Interviewer: The target is the Cupin 2 conserved barrel domain-containing protein from Phytohabitans flavus.

Target sequence: MVKSEEQTRPVRLDGWRDASLTRIAELPVGVSVVLYEVQPGGCMRLSGQEDHEALMVLAGSGWVEADDGDRQPVGSGHRVSVRPDDSVTIGTERGLALLSIFGGWMLPE

Starting binder: MKKFYKKLLKEASEEEKKELKEALKKFSKFLKKGGVFDKESLEELKKLLSELSARVVIIVFYYFAYLN

Co-folded model of the target and the binder:
């Protein structure tokens, strides 16, 4: 079990604006724990790739927007899940912090 | 996720299980305060996360995201 050095880095990807990532922890089996911070007016994009990502809002408020434009509000304690074939944008007016587990869904049952 | 959670809990040491109990209390308090997005709250959150083992952080995530 390895603890990571905390180092916040801006995310420079299409569909991301004013958002950063901090690696919290990593397990040897390829499961990562990441903290995302989305500044006021920013957004992050979760594309349906082969990886399944589950997130929980730890601070702030915002919305999850589907490709059809439907928005669902999210706030502290809410869970966000993205299916491998789906894409969503998470946006905020006043800021969001989300904890994400990446890779855990690939482990054998 | 449920099988992964059970595996992590089964593998947790007695020290990690004590750490988990404290972490659940601290995260519950943090979330009940409304989880305000400001510099002080984010520093508190990062400090809390940095003090925990990776296994405990993932178990805490599962507890709040899937069990509550």
């Amino acid at each position: 079990m390895v603890k990571s050095e905390e180092q916040t880095r801006p995310v420079r990807l299409d569909g991301w604006r004013d958002a950063s990532l901090t690696r919290i922890a990593e397990l040897p089996v390829g499961v990562s724990v990441v903290l995302y911070e989305v500044q006021p007016g920013g957004c992050m994009r979760l594309s349906g790739q082969e990886d399944h990502e589950a997130l929980m809002v730890l601070a702030g408020s915002g919305w999850v927007e589907a490709d059809d434009g439907d928005r669902q509000p999210v706030g502290s304690g809410h869970r966000v899940s993205v299916r491998p074939d789906d894409s969503v944008t998470i946006g905020t007016e006043r800021g969001l912090a989300l904890l994400s587990i990446f890779g855990g869904w690939m482990l054998p049952e | 996720m449920k099988k992964f959670y059970k595996k992590l809990l089964k593998e947790a040491s007695e020290e990690e299980k004590k750490e988990l109990k404290e972490a659940l209390k601290k995260f519950s308090k943090f979330l009940k305060k409304g989880g305000v997005f400001d510099k002080e709250s984010l520093e508190e959150l990062k400090k809390l996360l940095s003090e925990l083992s990776a296994r405990v952080v993932i178990i805490v995530f599962y507890y709040f995201a899937y069990l509550n």

Designer: All structures and binding effects here are computed, not measured, and may be mistaken.

Interviewer: Binder Leu45, in helix 3, rests against target Leu58. How does L45V affect the bound state?

Designer: The modelled bound state is essentially unaltered. Valine still reaches Leu58, so a shorter hydrophobic side chain seems sufficient. The starting binder remains the working design.

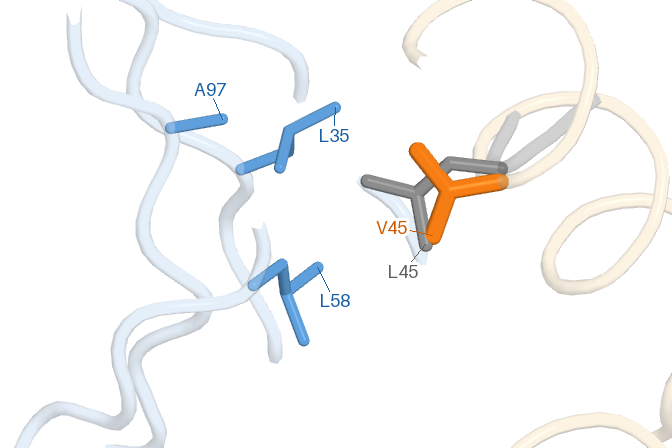
L45V beside target Leu35, Leu58 and Ala97, with the old side chain gray, the new one orange and target residues blue. In every panel, a dashed line is a polar contact in that particular model; the text follows the consensus of the predictions, so the two can differ.

Interviewer: Binder Phe4, in helix 1, touches target Val31. What does F4A do to affinity?

Designer: Predicted affinity hardly moves. Alanine makes no lasting contact, but binder Met1 and Tyr66 pick up target Pro108, which may compensate.

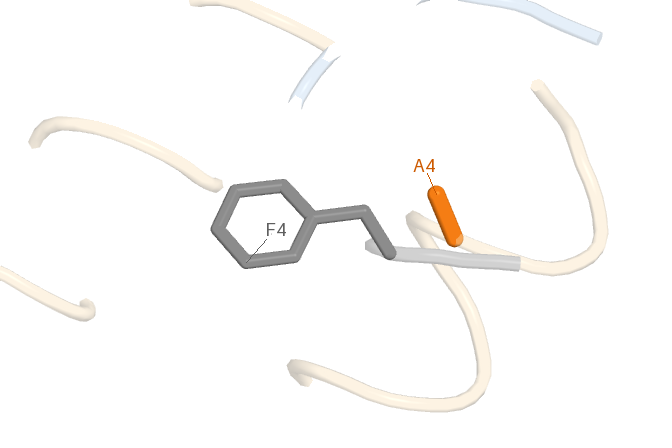
F4A, with the old binder overlaid on the new pose and no target residue close enough to draw.

Interviewer: Binder Phe30, in helix 2, leans on target Leu58. Would I regret ordering F30M?

Designer: Not really; expected binding is about the same. Methionine keeps that contact, suggesting an aromatic ring is optional.

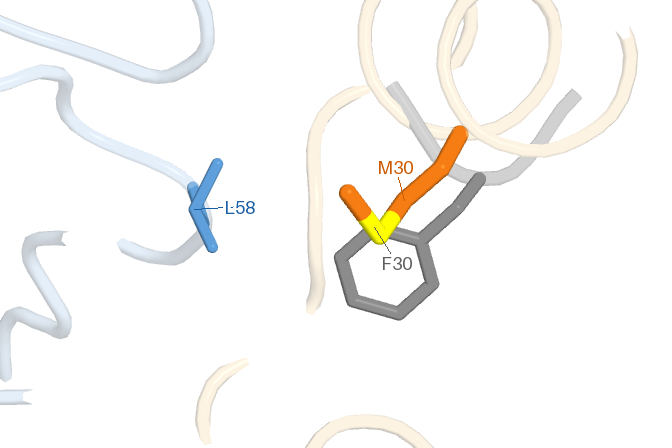
F30M beside target Leu58.

Interviewer: Met1, at the binder's tip, meets target Trp105. Does the binder attach better after M1A?

Designer: No, about as before in the prediction. Alanine lies against target Trp105, Met106 and Leu107, so the long side chain appears dispensable.

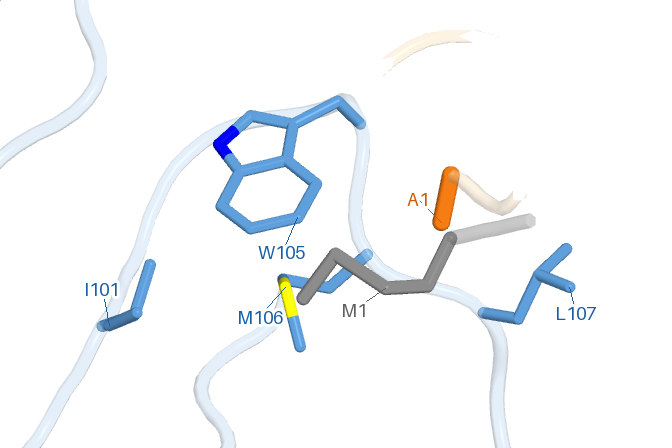
M1A with target Ile101, Trp105, Met106 and Leu107.

Interviewer: Binder Lys46, in helix 3, forms a salt bridge with target Glu37, hydrogen-bonds to Thr8 and touches Leu35. How's binding affected by K46F?

Designer: Negatively, by prediction. Phenylalanine only grazes target Thr22 and Ile24, and binder Phe37 loses target Ala97. The likely cost is that an uncharged ring cannot replace lysine's polar bonds.

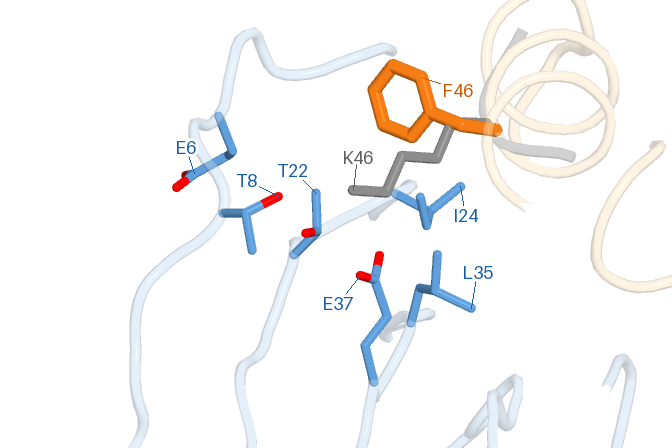
K46F among target Glu6, Thr8, Thr22, Ile24, Leu35 and Glu37.

Interviewer: Evaluate F4L, which replaces the binder ring lying on target Val31.

Designer: There is no discernible effect on computed affinity. Leucine just brushes Val31, while binder Leu8 gains target Leu27, perhaps offsetting the looser fit.

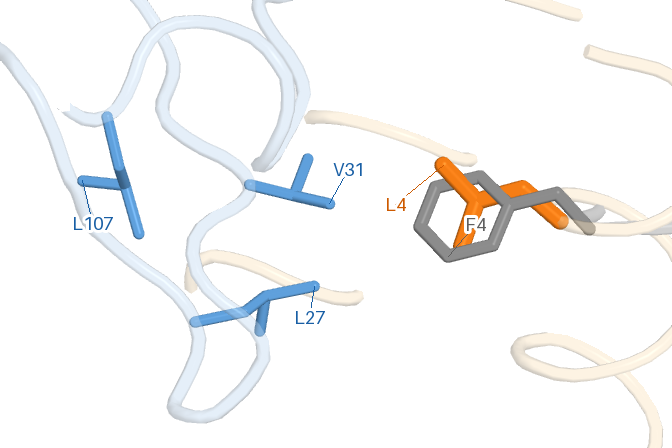
F4L near target Leu27, Val31 and Leu107.

Interviewer: F4W enlarges that same ring beside target Val31. What is its impact on the bound state?

Designer: The modelled complex is about as stable. Tryptophan settles on target Trp105 and Met106 instead, apparently an even trade of hydrophobic surfaces.

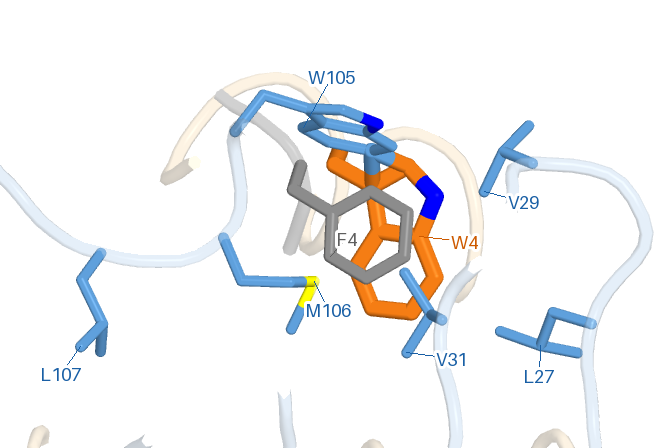
F4W with target Leu27, Val29, Val31, Trp105, Met106 and Leu107.

Interviewer: Binder Val57, in helix 4, contacts target Val33. What does V57F do to affinity?

Designer: It reduces predicted affinity. The ring reaches target Val33, Leu99 and Ile101, but binder Ile58 loses Val33 and Ile101, and binder Phe61 loses target Leu55. The extra bulk probably displaces its neighbours.

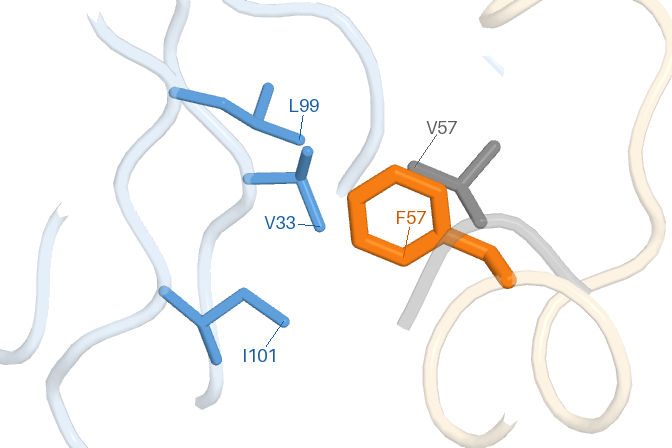
V57F against target Val33, Leu99 and Ile101.

Interviewer: Back to binder Phe30, on target Leu58. Is F30L a variant I'd regret?

Designer: Not really; predicted binding holds level. Leucine only skims target Leu58 and Ser76. Binder Leu31 may make up the difference, gaining a backbone hydrogen bond to Ser76 and contact with target Gly77.

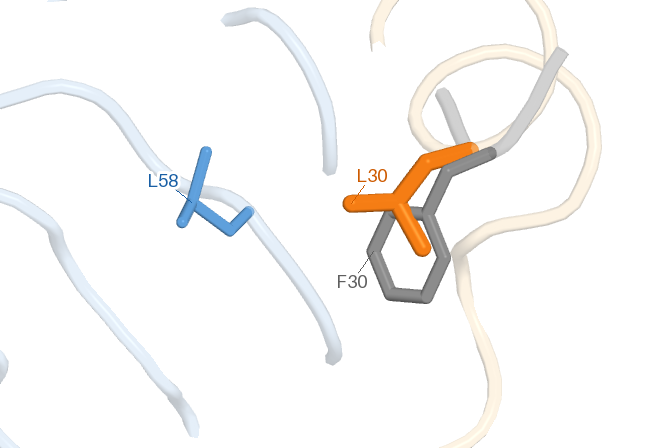
F30L beside target Leu58.

Interviewer: Phe37, in a binder loop, sits against target Gln39, Gly95, Leu96 and Ala97. Does F37Y improve attachment?

Designer: No, it is expected to attach much as before. Tyrosine hydrogen-bonds to Gln39 and keeps Gly95 and Leu96. Among other shifts, the backbone bond to target Gly60 passes from binder Gly35 to Gly34, and binder Leu49 loses target Leu99. Gains and losses seem to cancel.

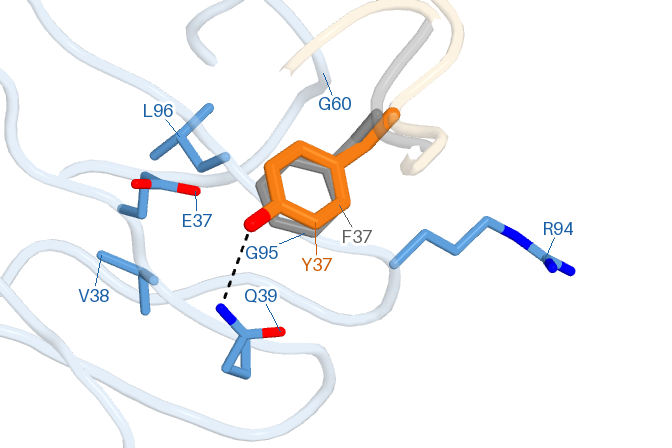
F37Y with nearby target residues, including Gln39, Gly60, Gly95 and Leu96.

Interviewer: Binder Lys3, in helix 1, has only glancing contact with target Glu109. How's binding affected by K3H?

Designer: It isn't, really, in the model. Histidine rests against Glu109, but contact with the target's very end may be worth little.

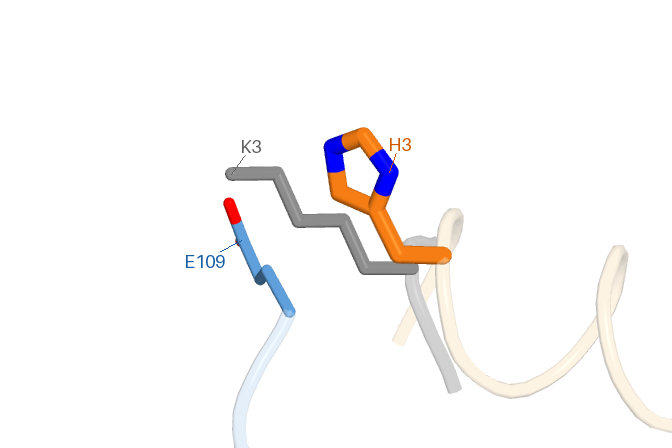
K3H beside target Glu109.

Interviewer: Binder Glu51, in helix 3, scarcely reaches target Lys3. Evaluate E51D.

Designer: Computed affinity shows no clear change. Aspartate keeps both the negative charge and the faint contact, which probably explains it.

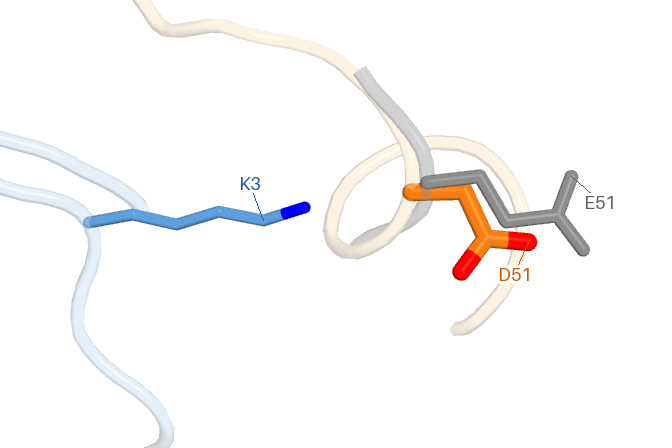
E51D beside target Lys3.

Interviewer: F4N swaps the binder ring on target Val31 for a polar amide. How would you characterise the bound state?

Designer: Its predicted stability is much the same. Asparagine lightly touches target Leu107 and Pro108. With alanine, leucine and tryptophan also tolerated, this position seems to contribute little.

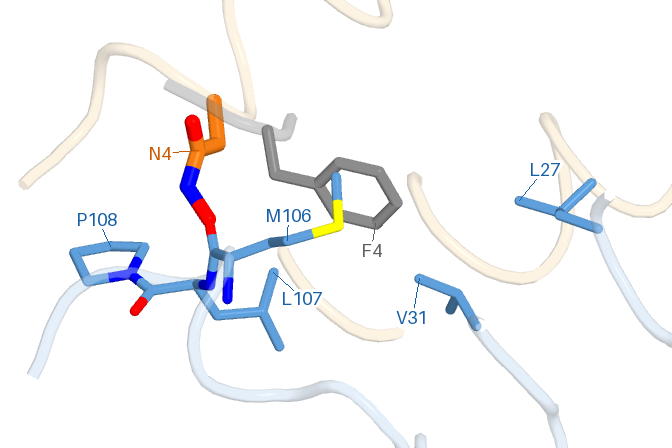
F4N near target Leu27, Val31, Met106, Leu107 and Pro108.

Interviewer: Binder Leu49, in helix 3, nestles against target Ile24 and Leu99. What does L49N do to affinity?

Designer: It sharply reduces predicted affinity. Asparagine touches Ile24 and hydrogen-bonds to its backbone, but leaves Leu99. Despite new contacts elsewhere, binder Ile58 loses target Ile101, and binder Phe61 loses target Ala54 and Leu55. An amide probably suits this greasy patch poorly and unsettles the adjoining helix.

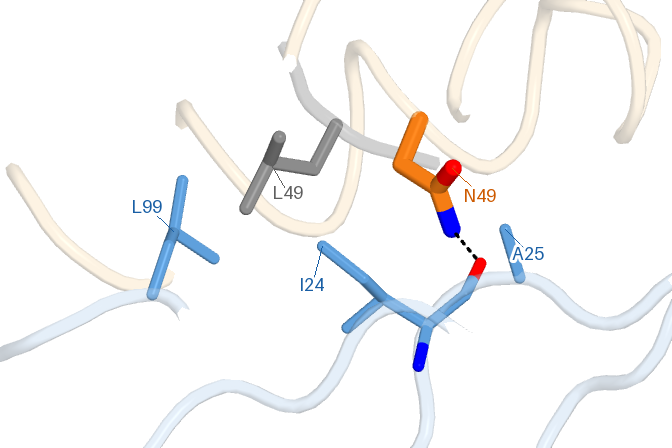
L49N with target Ile24, Ala25 and Leu99.

Interviewer: Gly35, in a binder loop, shares a backbone hydrogen bond with target Gly60. Does the binder attach better after G35P?

Designer: Yes, it is predicted to attach better, and this variant becomes the working design. Proline keeps that bond and adds contact with target Ala59. Binder Phe37 gains target Glu37 and Pro40, though binder Lys46 loses its bond to target Thr8. Proline restricts the backbone and may hold the loop in a useful shape.

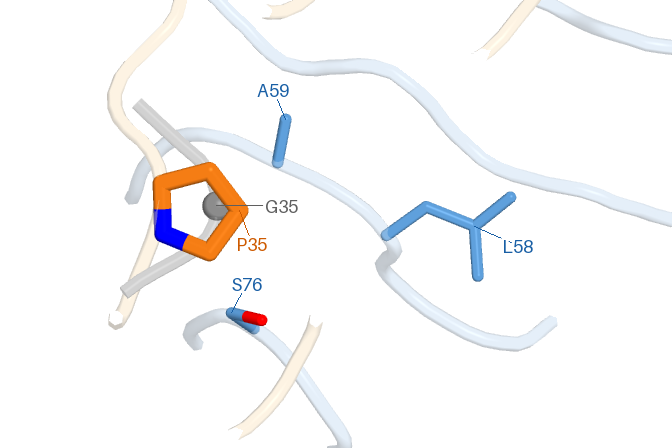
G35P beside target Leu58, Ala59 and Ser76.

Interviewer: Binder Ala23, in helix 2, has no persistent target contact. Would I regret adding A23I?

Designer: Probably; predicted binding gets far worse, so the mutation is dropped. Isoleucine makes no lasting contact either. Binder Ala54 gains target Ala25, while binder Phe37 and Leu49 lose target Pro40 and Leu99, respectively. Direct contacts don't explain the result; the bulk might disturb the binder's own fold.

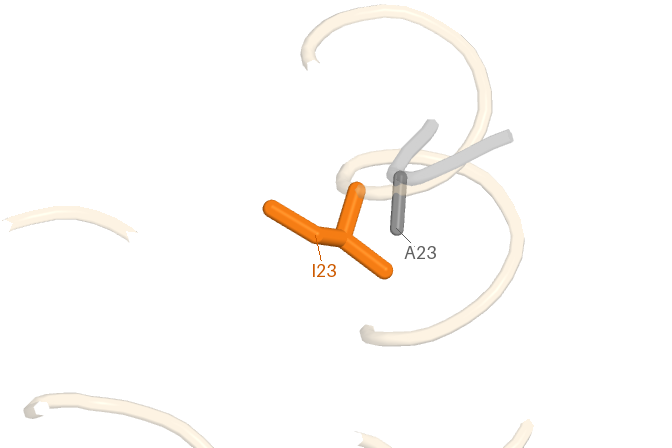
A23I, with no target residue close enough to draw.

Interviewer: Binder Ala65, in helix 4, touches target Arg79 and makes a backbone hydrogen bond to it. How's binding affected by A65F?

Designer: Positively, in the prediction, so it joins the working design. Phenylalanine keeps those interactions and adds target Ala54, Leu55 and Val80. Binder Met1 and Tyr66 gain target Trp105, Tyr66 with a hydrogen bond, while binder Val57 loses target Val33. The ring likely covers hydrophobic surface that alanine cannot reach.

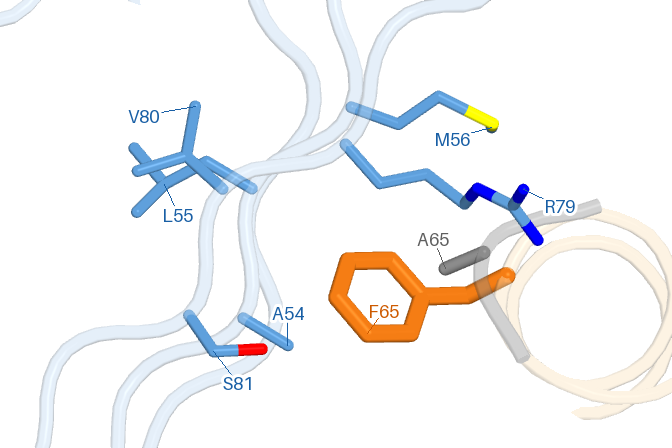
A65F among target Ala54, Leu55, Met56, Arg79, Val80 and Ser81.

Interviewer: Which design comes out best overall?

Designer: G35P+A65F, which is predicted to bind far better than the start.

Final sequence: MKKFYKKLLKEASEEEKKELKEALKKFSKFLKKGPVFDKESLEELKKLLSELSARVVIIVFYYFFYLN

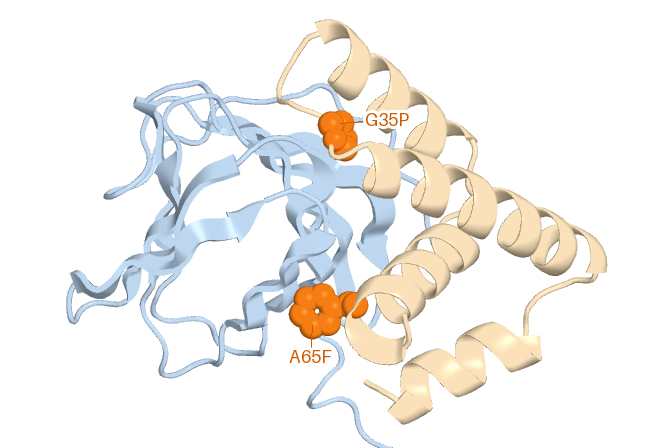
The final complex, with the target pale blue, the binder pale orange and the G35P+A65F side chains as orange spheres.

Interviewer: What does this target want from a binder?

Designer: The predictions favor hydrophobic coverage of its strands. That means leucine at binder position 49 against target Ile24 and Leu99, and a large ring at 65 beside target Ala54, Leu55 and Val80. Binder Ile58 and Phe61 also look central, though no variant changes them.

Around that core, they favor lysine at binder position 46 opposite target Glu37, and proline at 35 beside target Ala59 and Gly60. Either phenylalanine or tyrosine serves at binder position 37. Positions 30 and 45 accept other hydrophobic side chains near target Leu58, while binder positions 1, 3, 4 and 51 appear tolerant.

They disfavor a polar amide at 49, a nonpolar ring at 46, and added bulk at 57 or 23. A larger side chain seems to help only where there is room for it.